The starting design is a 69-residue minibinder with two helices, set in the model against its target, the coenzyme Q-binding protein COQ10 START domain-containing protein. Every structure and every effect on binding described here is computed, not measured.

Target sequence: MPHVEVELPVTAPPETAWPVVLDVLGYPACMESVDSVELVEQADDTHRTTAWSVRLEGSVLRWVETEVIDHAARRFDFEQLTGDLGAFAGHWAVTPAPGGGSTVALHVDFDLGIPLLADMLNPVAADALRDSAAQMLGALEQRMLAGAEGAAR

Starting binder sequence: MKKELKEKKEEIKEKLIILYEYIKEAREEKKYSNKRNPVIYKLIVKLMLELIKEYKKVKKEEKEVEKKD

Here is the predicted structure of the unmutated complex.
């Protein structure tokens, strides 16, 4: 499966960054490309199912994913249950950085679901996903900065 | 109906192959196209994604017809 990963160092400490990353229902408010995220089910504090509608290069992709949340590791793993692509899975993570900040990361593996053409199309799809992921991380950084400003008040 | 679905899948693949030749040229010029003509590149990628979604729909319909056989 082709793999995309994007990381962004942020000044927010992990305890500030993690709640922002975890709040996927808030993503549409700060991310232009995310039209909606809806809670389908929260089975417990560590298992969540969400439905997403996201624009990628002007095409609307819809899917439902299952999520396994590890609060101690500040990571959640996701996997497409149903959706427009053949498959995808990955994780979000927040790790401590030197100087008291954090590194926010998104990792995605995907499958376009078209036999014989995937090798041709994968680099194009990966580039689009990488660009979208970078924009998402930048939006999360801005939310962290706004929250830190309010907290420092 | 089964034959029509198979033909539709092949038509989508043919379109993707043609579109890929255009995508390949745009990617080779990416350091220029990303700066000068990102609208055309984004449109090409959009068309690719729409064809991929259509392929999945036809594949799902084909699988449903095969279950009746």

Each candidate carries changes to the binder and is compared with the working design, the best one so far.

With K56Q, predicted binding is stronger. Lys56, on the second helix, has no steady partner, whereas Gln56 rests against target Asp84 and Leu85 and hydrogen-bonds to the backbone of Leu112 and Gly113. The binder shifts, and its Lys59 also reaches the Gly113 backbone. A neutral amide, able to donate and accept hydrogen bonds, probably suits this loop. The change is kept.

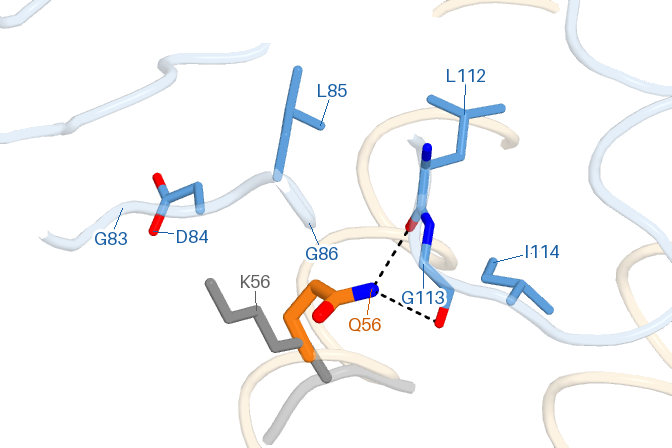
K56Q, with the old side chain in gray, the new in orange, and target residues including Asp84, Leu85, Leu112 and Gly113 in blue. These views use one predicted model apiece and draw its polar contacts as dashes; the text follows the consensus of the predictions, so the two can differ.

Y20L is predicted to destabilize the complex greatly. Tyr20, on the first helix, lies against target Met120 and Leu121; leucine holds neither, and the binder sits differently. The broad ring seems to cover this hydrophobic patch in a way the smaller side chain cannot.

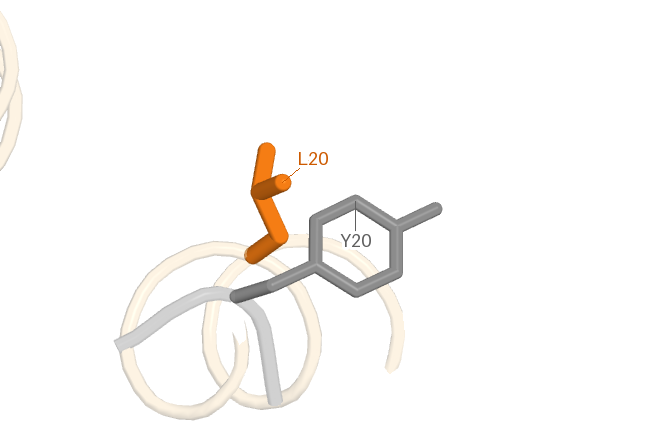
Y20L, with the old binder laid onto the new pose.

K59T leaves predicted binding about the same. Threonine gives up the hydrogen bond to the target's Gly113 backbone, while binder Arg27 gains contact with target Pro123. The bond may be worth little, or the gain may offset it. Lys59 stays.

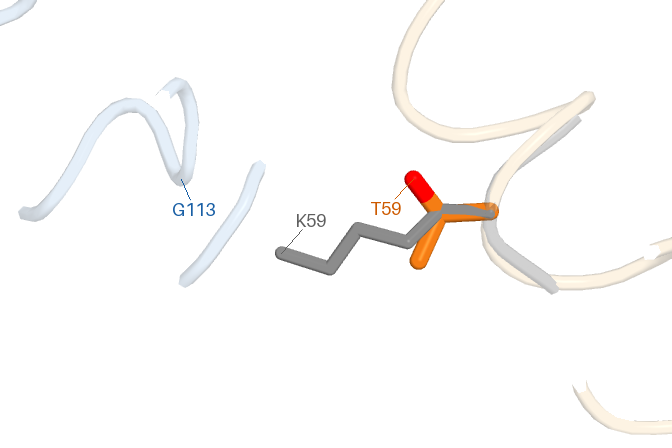
K59T beside target Gly113.

The candidate E50Q+K59I underperforms in silico. Glu50's hydrogen bond to target Ser59 gives way to a glancing contact between Gln50 and target Val124, Ile59 loses the bond to target Gly113, and the pose changes. Since threonine is tolerated at binder position 59, suspicion falls on E50Q, though neither change is tested alone.

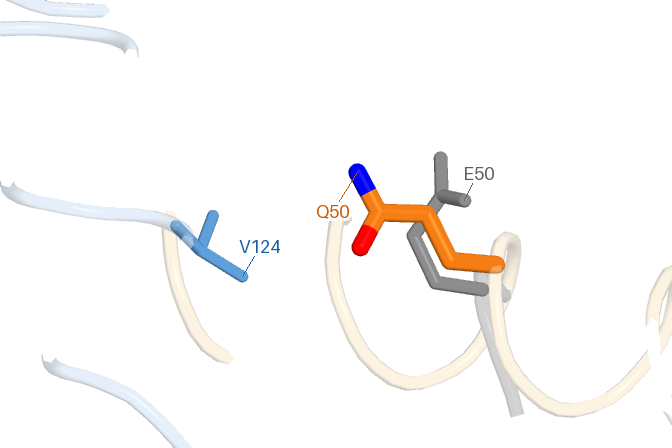
E50Q near target Val124, with the old binder laid onto the new pose.

K42H+K46H is predicted to stabilize the complex. Lys42 only grazes target Glu57, but His42 lies against it and forms a hydrogen bond. His46 keeps the lysine's contacts with target Gly58 and Ser59, adding hydrogen bonds to Ser59 and the Glu57 backbone. Compact polar rings plausibly fit this turn better than long, flexible lysines. Binder Lys13, Arg27 and Leu49 also gain contacts, and both changes enter the working design.

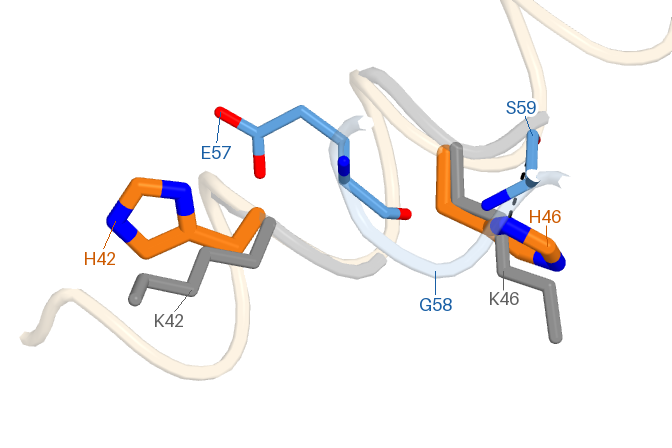
K42H+K46H beside target Glu57, Gly58 and Ser59.

Predicted binding is far weaker with E50D. The hydrogen bond to target Ser59 disappears and the binder settles differently. Aspartate keeps the charge but is one methylene shorter, which suggests that reach matters here.

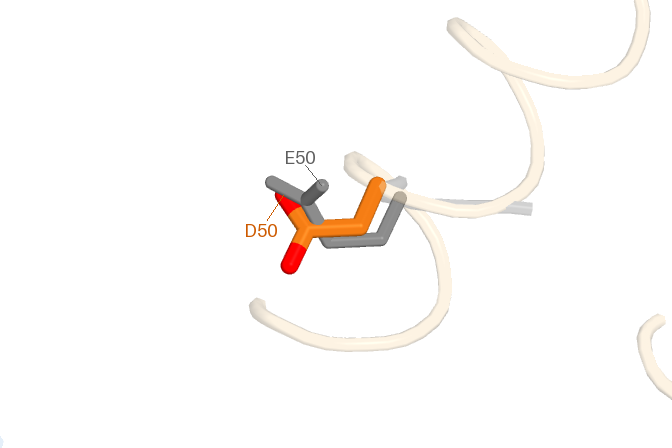
E50D, with the old binder superimposed on the new pose.

I52L+Y55V is expected to hurt badly. On the second helix, Ile52 meets target Leu112 and Ile114, while Tyr55 meets target Ile114 and Pro115. Neither replacement finds a lasting contact in the altered pose. Both are hydrophobic, so this loop probably asks for a particular shape too, although the two effects cannot be separated.

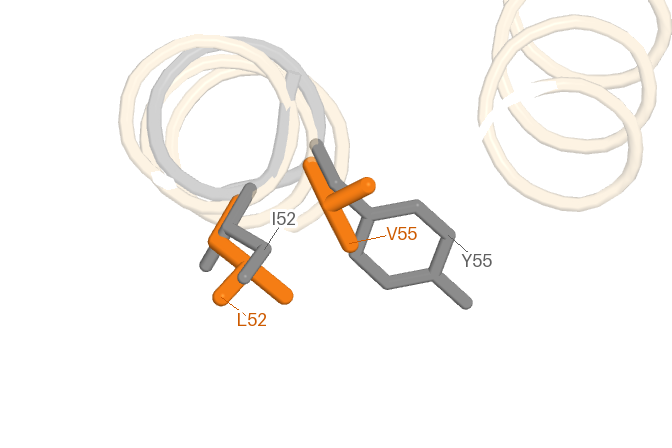
I52L+Y55V, with the old binder laid onto the new pose.

K13R+E50L underperforms by a wide margin in silico. Lys13 leans on target Ile114 and Leu117, contacts that arginine loses as the binder repositions. Leu50 only brushes target Val124, and its side chain cannot hydrogen-bond to target Ser59. The result agrees with the other replacements of Glu50, but Arg13 may contribute.

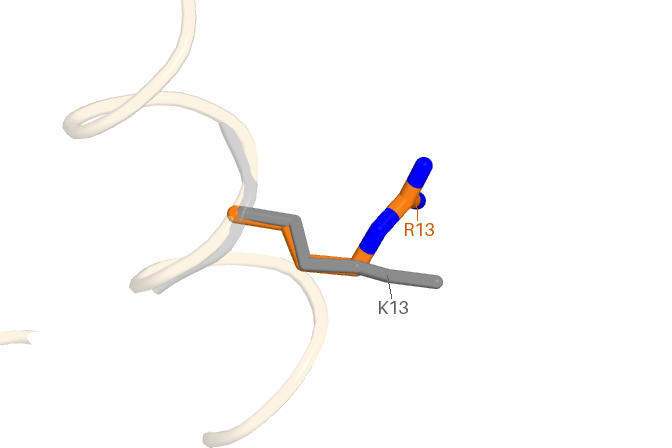
K13R, with the old binder superimposed on the new pose.

With L49A+K59S, predicted binding is much weaker. Leu49 nestles against target Leu56, Glu57 and Ser59, and alanine keeps none of these contacts. The new serine loses the bond to target Gly113, and the pose changes. Given the tolerance of K59T, the missing leucine bulk is the likelier cause.

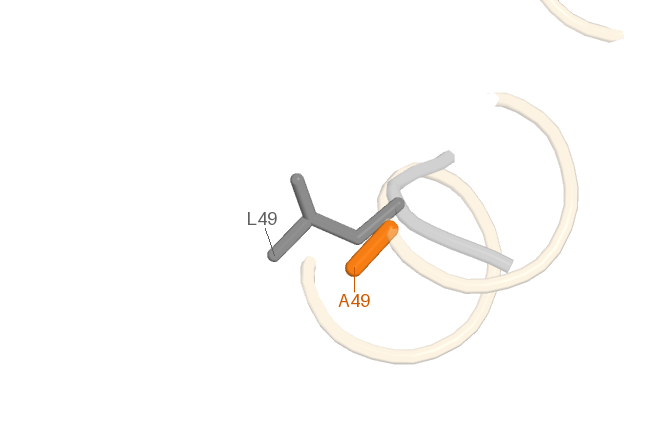
L49A, with the old binder laid onto the new pose.

L49R+Q56E is predicted to destabilize the complex severely. The binder moves, losing both Leu49's contacts and Gln56's hold on target Asp84, Leu85, Gly86 and Leu112. Arginine brings charge to a site that held a hydrophobic group, and glutamate may be repelled by Asp84. Either could explain the loss.

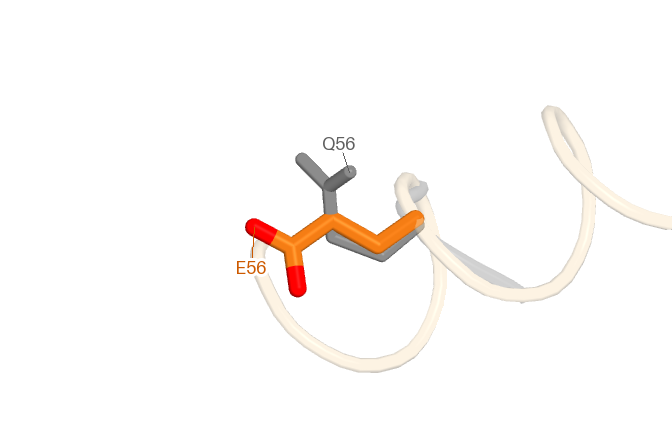
Q56E, with the old binder superimposed on the new pose.

The candidate I52V+Y55F has far weaker predicted binding. Neither new residue keeps steady contact with the target loop bearing Leu112, Ile114 and Pro115, and binder Gln56 slips from target Gly86. Only a methyl group and a hydroxyl are removed, so the fit appears exacting at one or both positions.

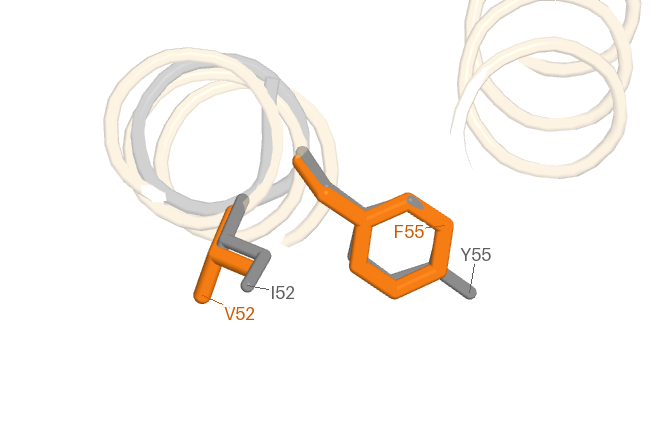
I52V+Y55F, with the old binder laid onto the new pose.

K13E+M48I outperforms the working design in silico. Glu13 retains target Leu117 but lets go of Ile114, and Ile48 merely skims target Leu121 and Val124, where methionine sat against Val124. Binder Ile52 gains target Leu121, while binder Tyr55 loses target Pro115. These mixed contacts do not readily explain the improvement. Both changes are carried forward.

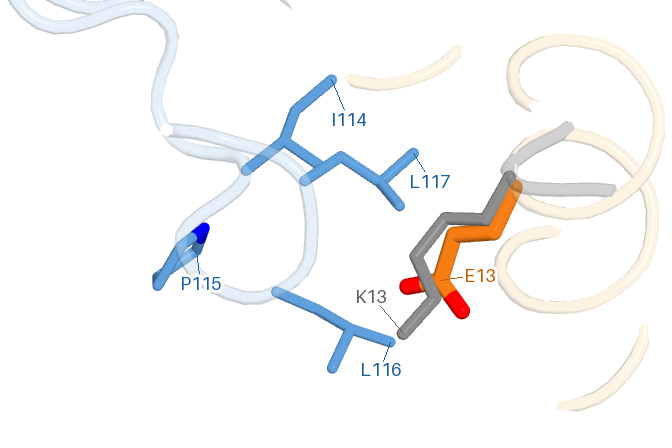
K13E beside target Ile114, Pro115, Leu116 and Leu117.

Y41K is expected to hurt. Neither tyrosine nor lysine at this second-helix position touches the target steadily, so the contacts offer no explanation. Tyr41 stays.

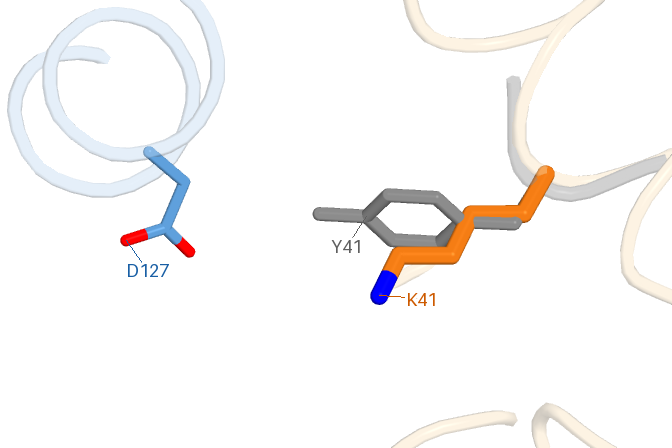
Y41K with target Asp127.

Predicted binding is weaker with Y41K+L49F. Lys41 again has no steady partner. Phe49 keeps target Leu56 and Glu57 but trades Ser59 for Ala125 and Ala128, while binder Ile52 and Gln56 lose some contacts. Because Y41K underperforms alone, the ring's own effect is unclear; it does not rescue the candidate.

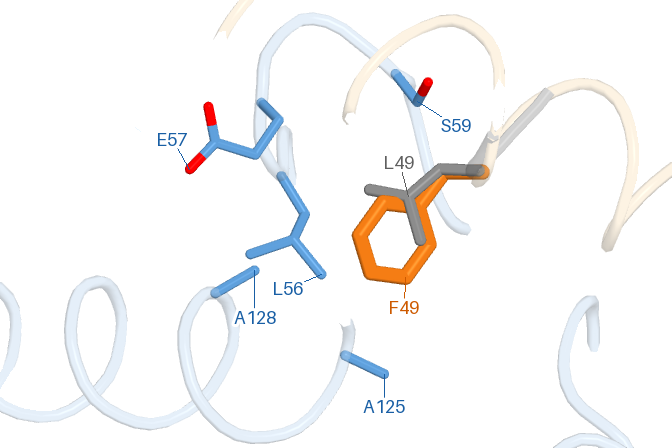
L49F among target Leu56, Glu57, Ser59, Ala125 and Ala128.

E13D+R27F underperforms heavily in silico. In the working design, Glu13 touches target Leu117, and Arg27 lies along target Pro123 and Val124 while forming a salt bridge with Asp127. The candidate cannot be placed reliably, so its contacts are unknown. Phenylalanine cannot form that bridge, a plausible cause, but the shorter Asp13 may matter too.

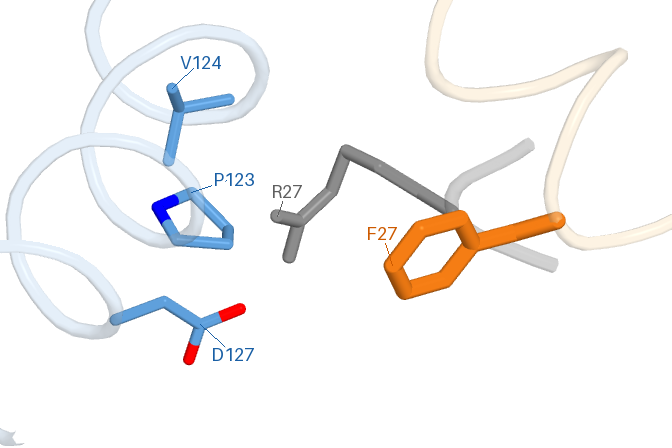
R27F near target Pro123, Val124 and Asp127, with the candidate laid onto the earlier design's pose.

H46Y makes little difference to predicted binding. Tyrosine covers target Glu57, Gly58 and Ser59 without histidine's hydrogen bonds, while binder Lys53 gains a bond to Ser59. Ring packing and this new bond may make up the loss. His46 is retained.

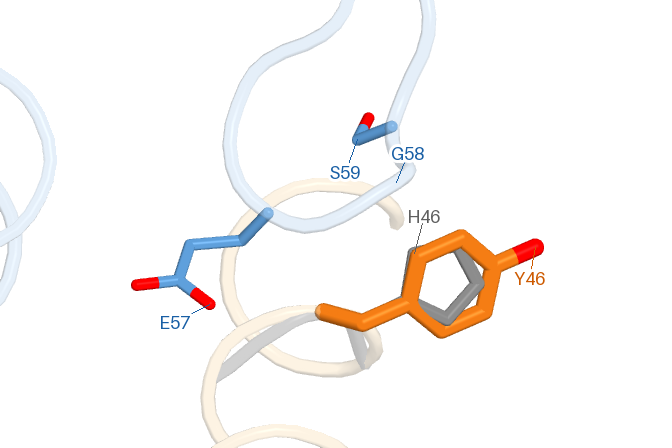
H46Y beside target Glu57, Gly58 and Ser59.

The best design overall carries K13E+K42H+K46H+M48I+K56Q. It far outperforms the starting design in silico, and its interface is predicted with confidence.

Final binder sequence: MKKELKEKKEEIEEKLIILYEYIKEAREEKKYSNKRNPVIYHLIVHLILELIKEYQKVKKEEKEVEKKD

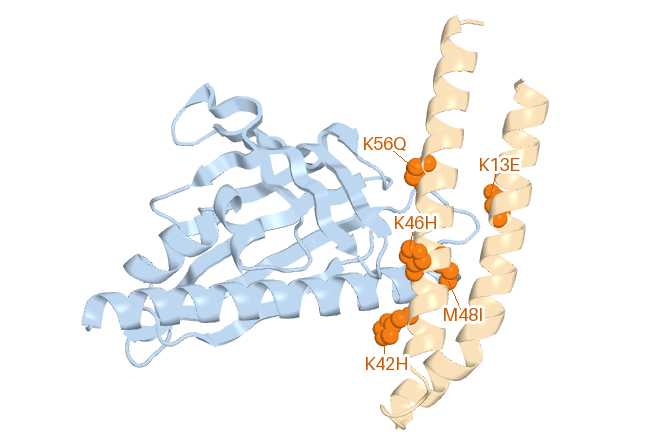
The final complex, with the target in pale blue, the binder in pale orange and side chains that differ from the start as orange spheres.

The predictions favor a binder that covers the target's hydrophobic surface and adds well-placed polar contacts around it. On the first helix, Leu16, Ile17, Tyr20 and Ile23 cover target Leu117, Met120, Leu121 and Val124, with tyrosine strongly preferred to leucine at position 20. Binder Arg27 supplies a positive charge opposite target Asp127.

On the second helix, the favored arrangement sets His42 and a histidine or tyrosine at 46 against the target turn from Glu57 to Ser59, joined by the bulk of Leu49 and the reach of Glu50. Binder Ile52 and Tyr55 fit against target Ile114, and the neutral amide of binder Gln56 bonds to the neighboring loop backbone. Binder position 59 accepts threonine as well as lysine.

The predictions argue against shortening Glu50 or replacing Tyr41 with lysine. On the less direct evidence of paired changes, they also discourage removing the charge at binder position 27 or 50, shrinking or charging Leu49, making position 56 acidic, and reshaping Ile52 and Tyr55 together, even conservatively.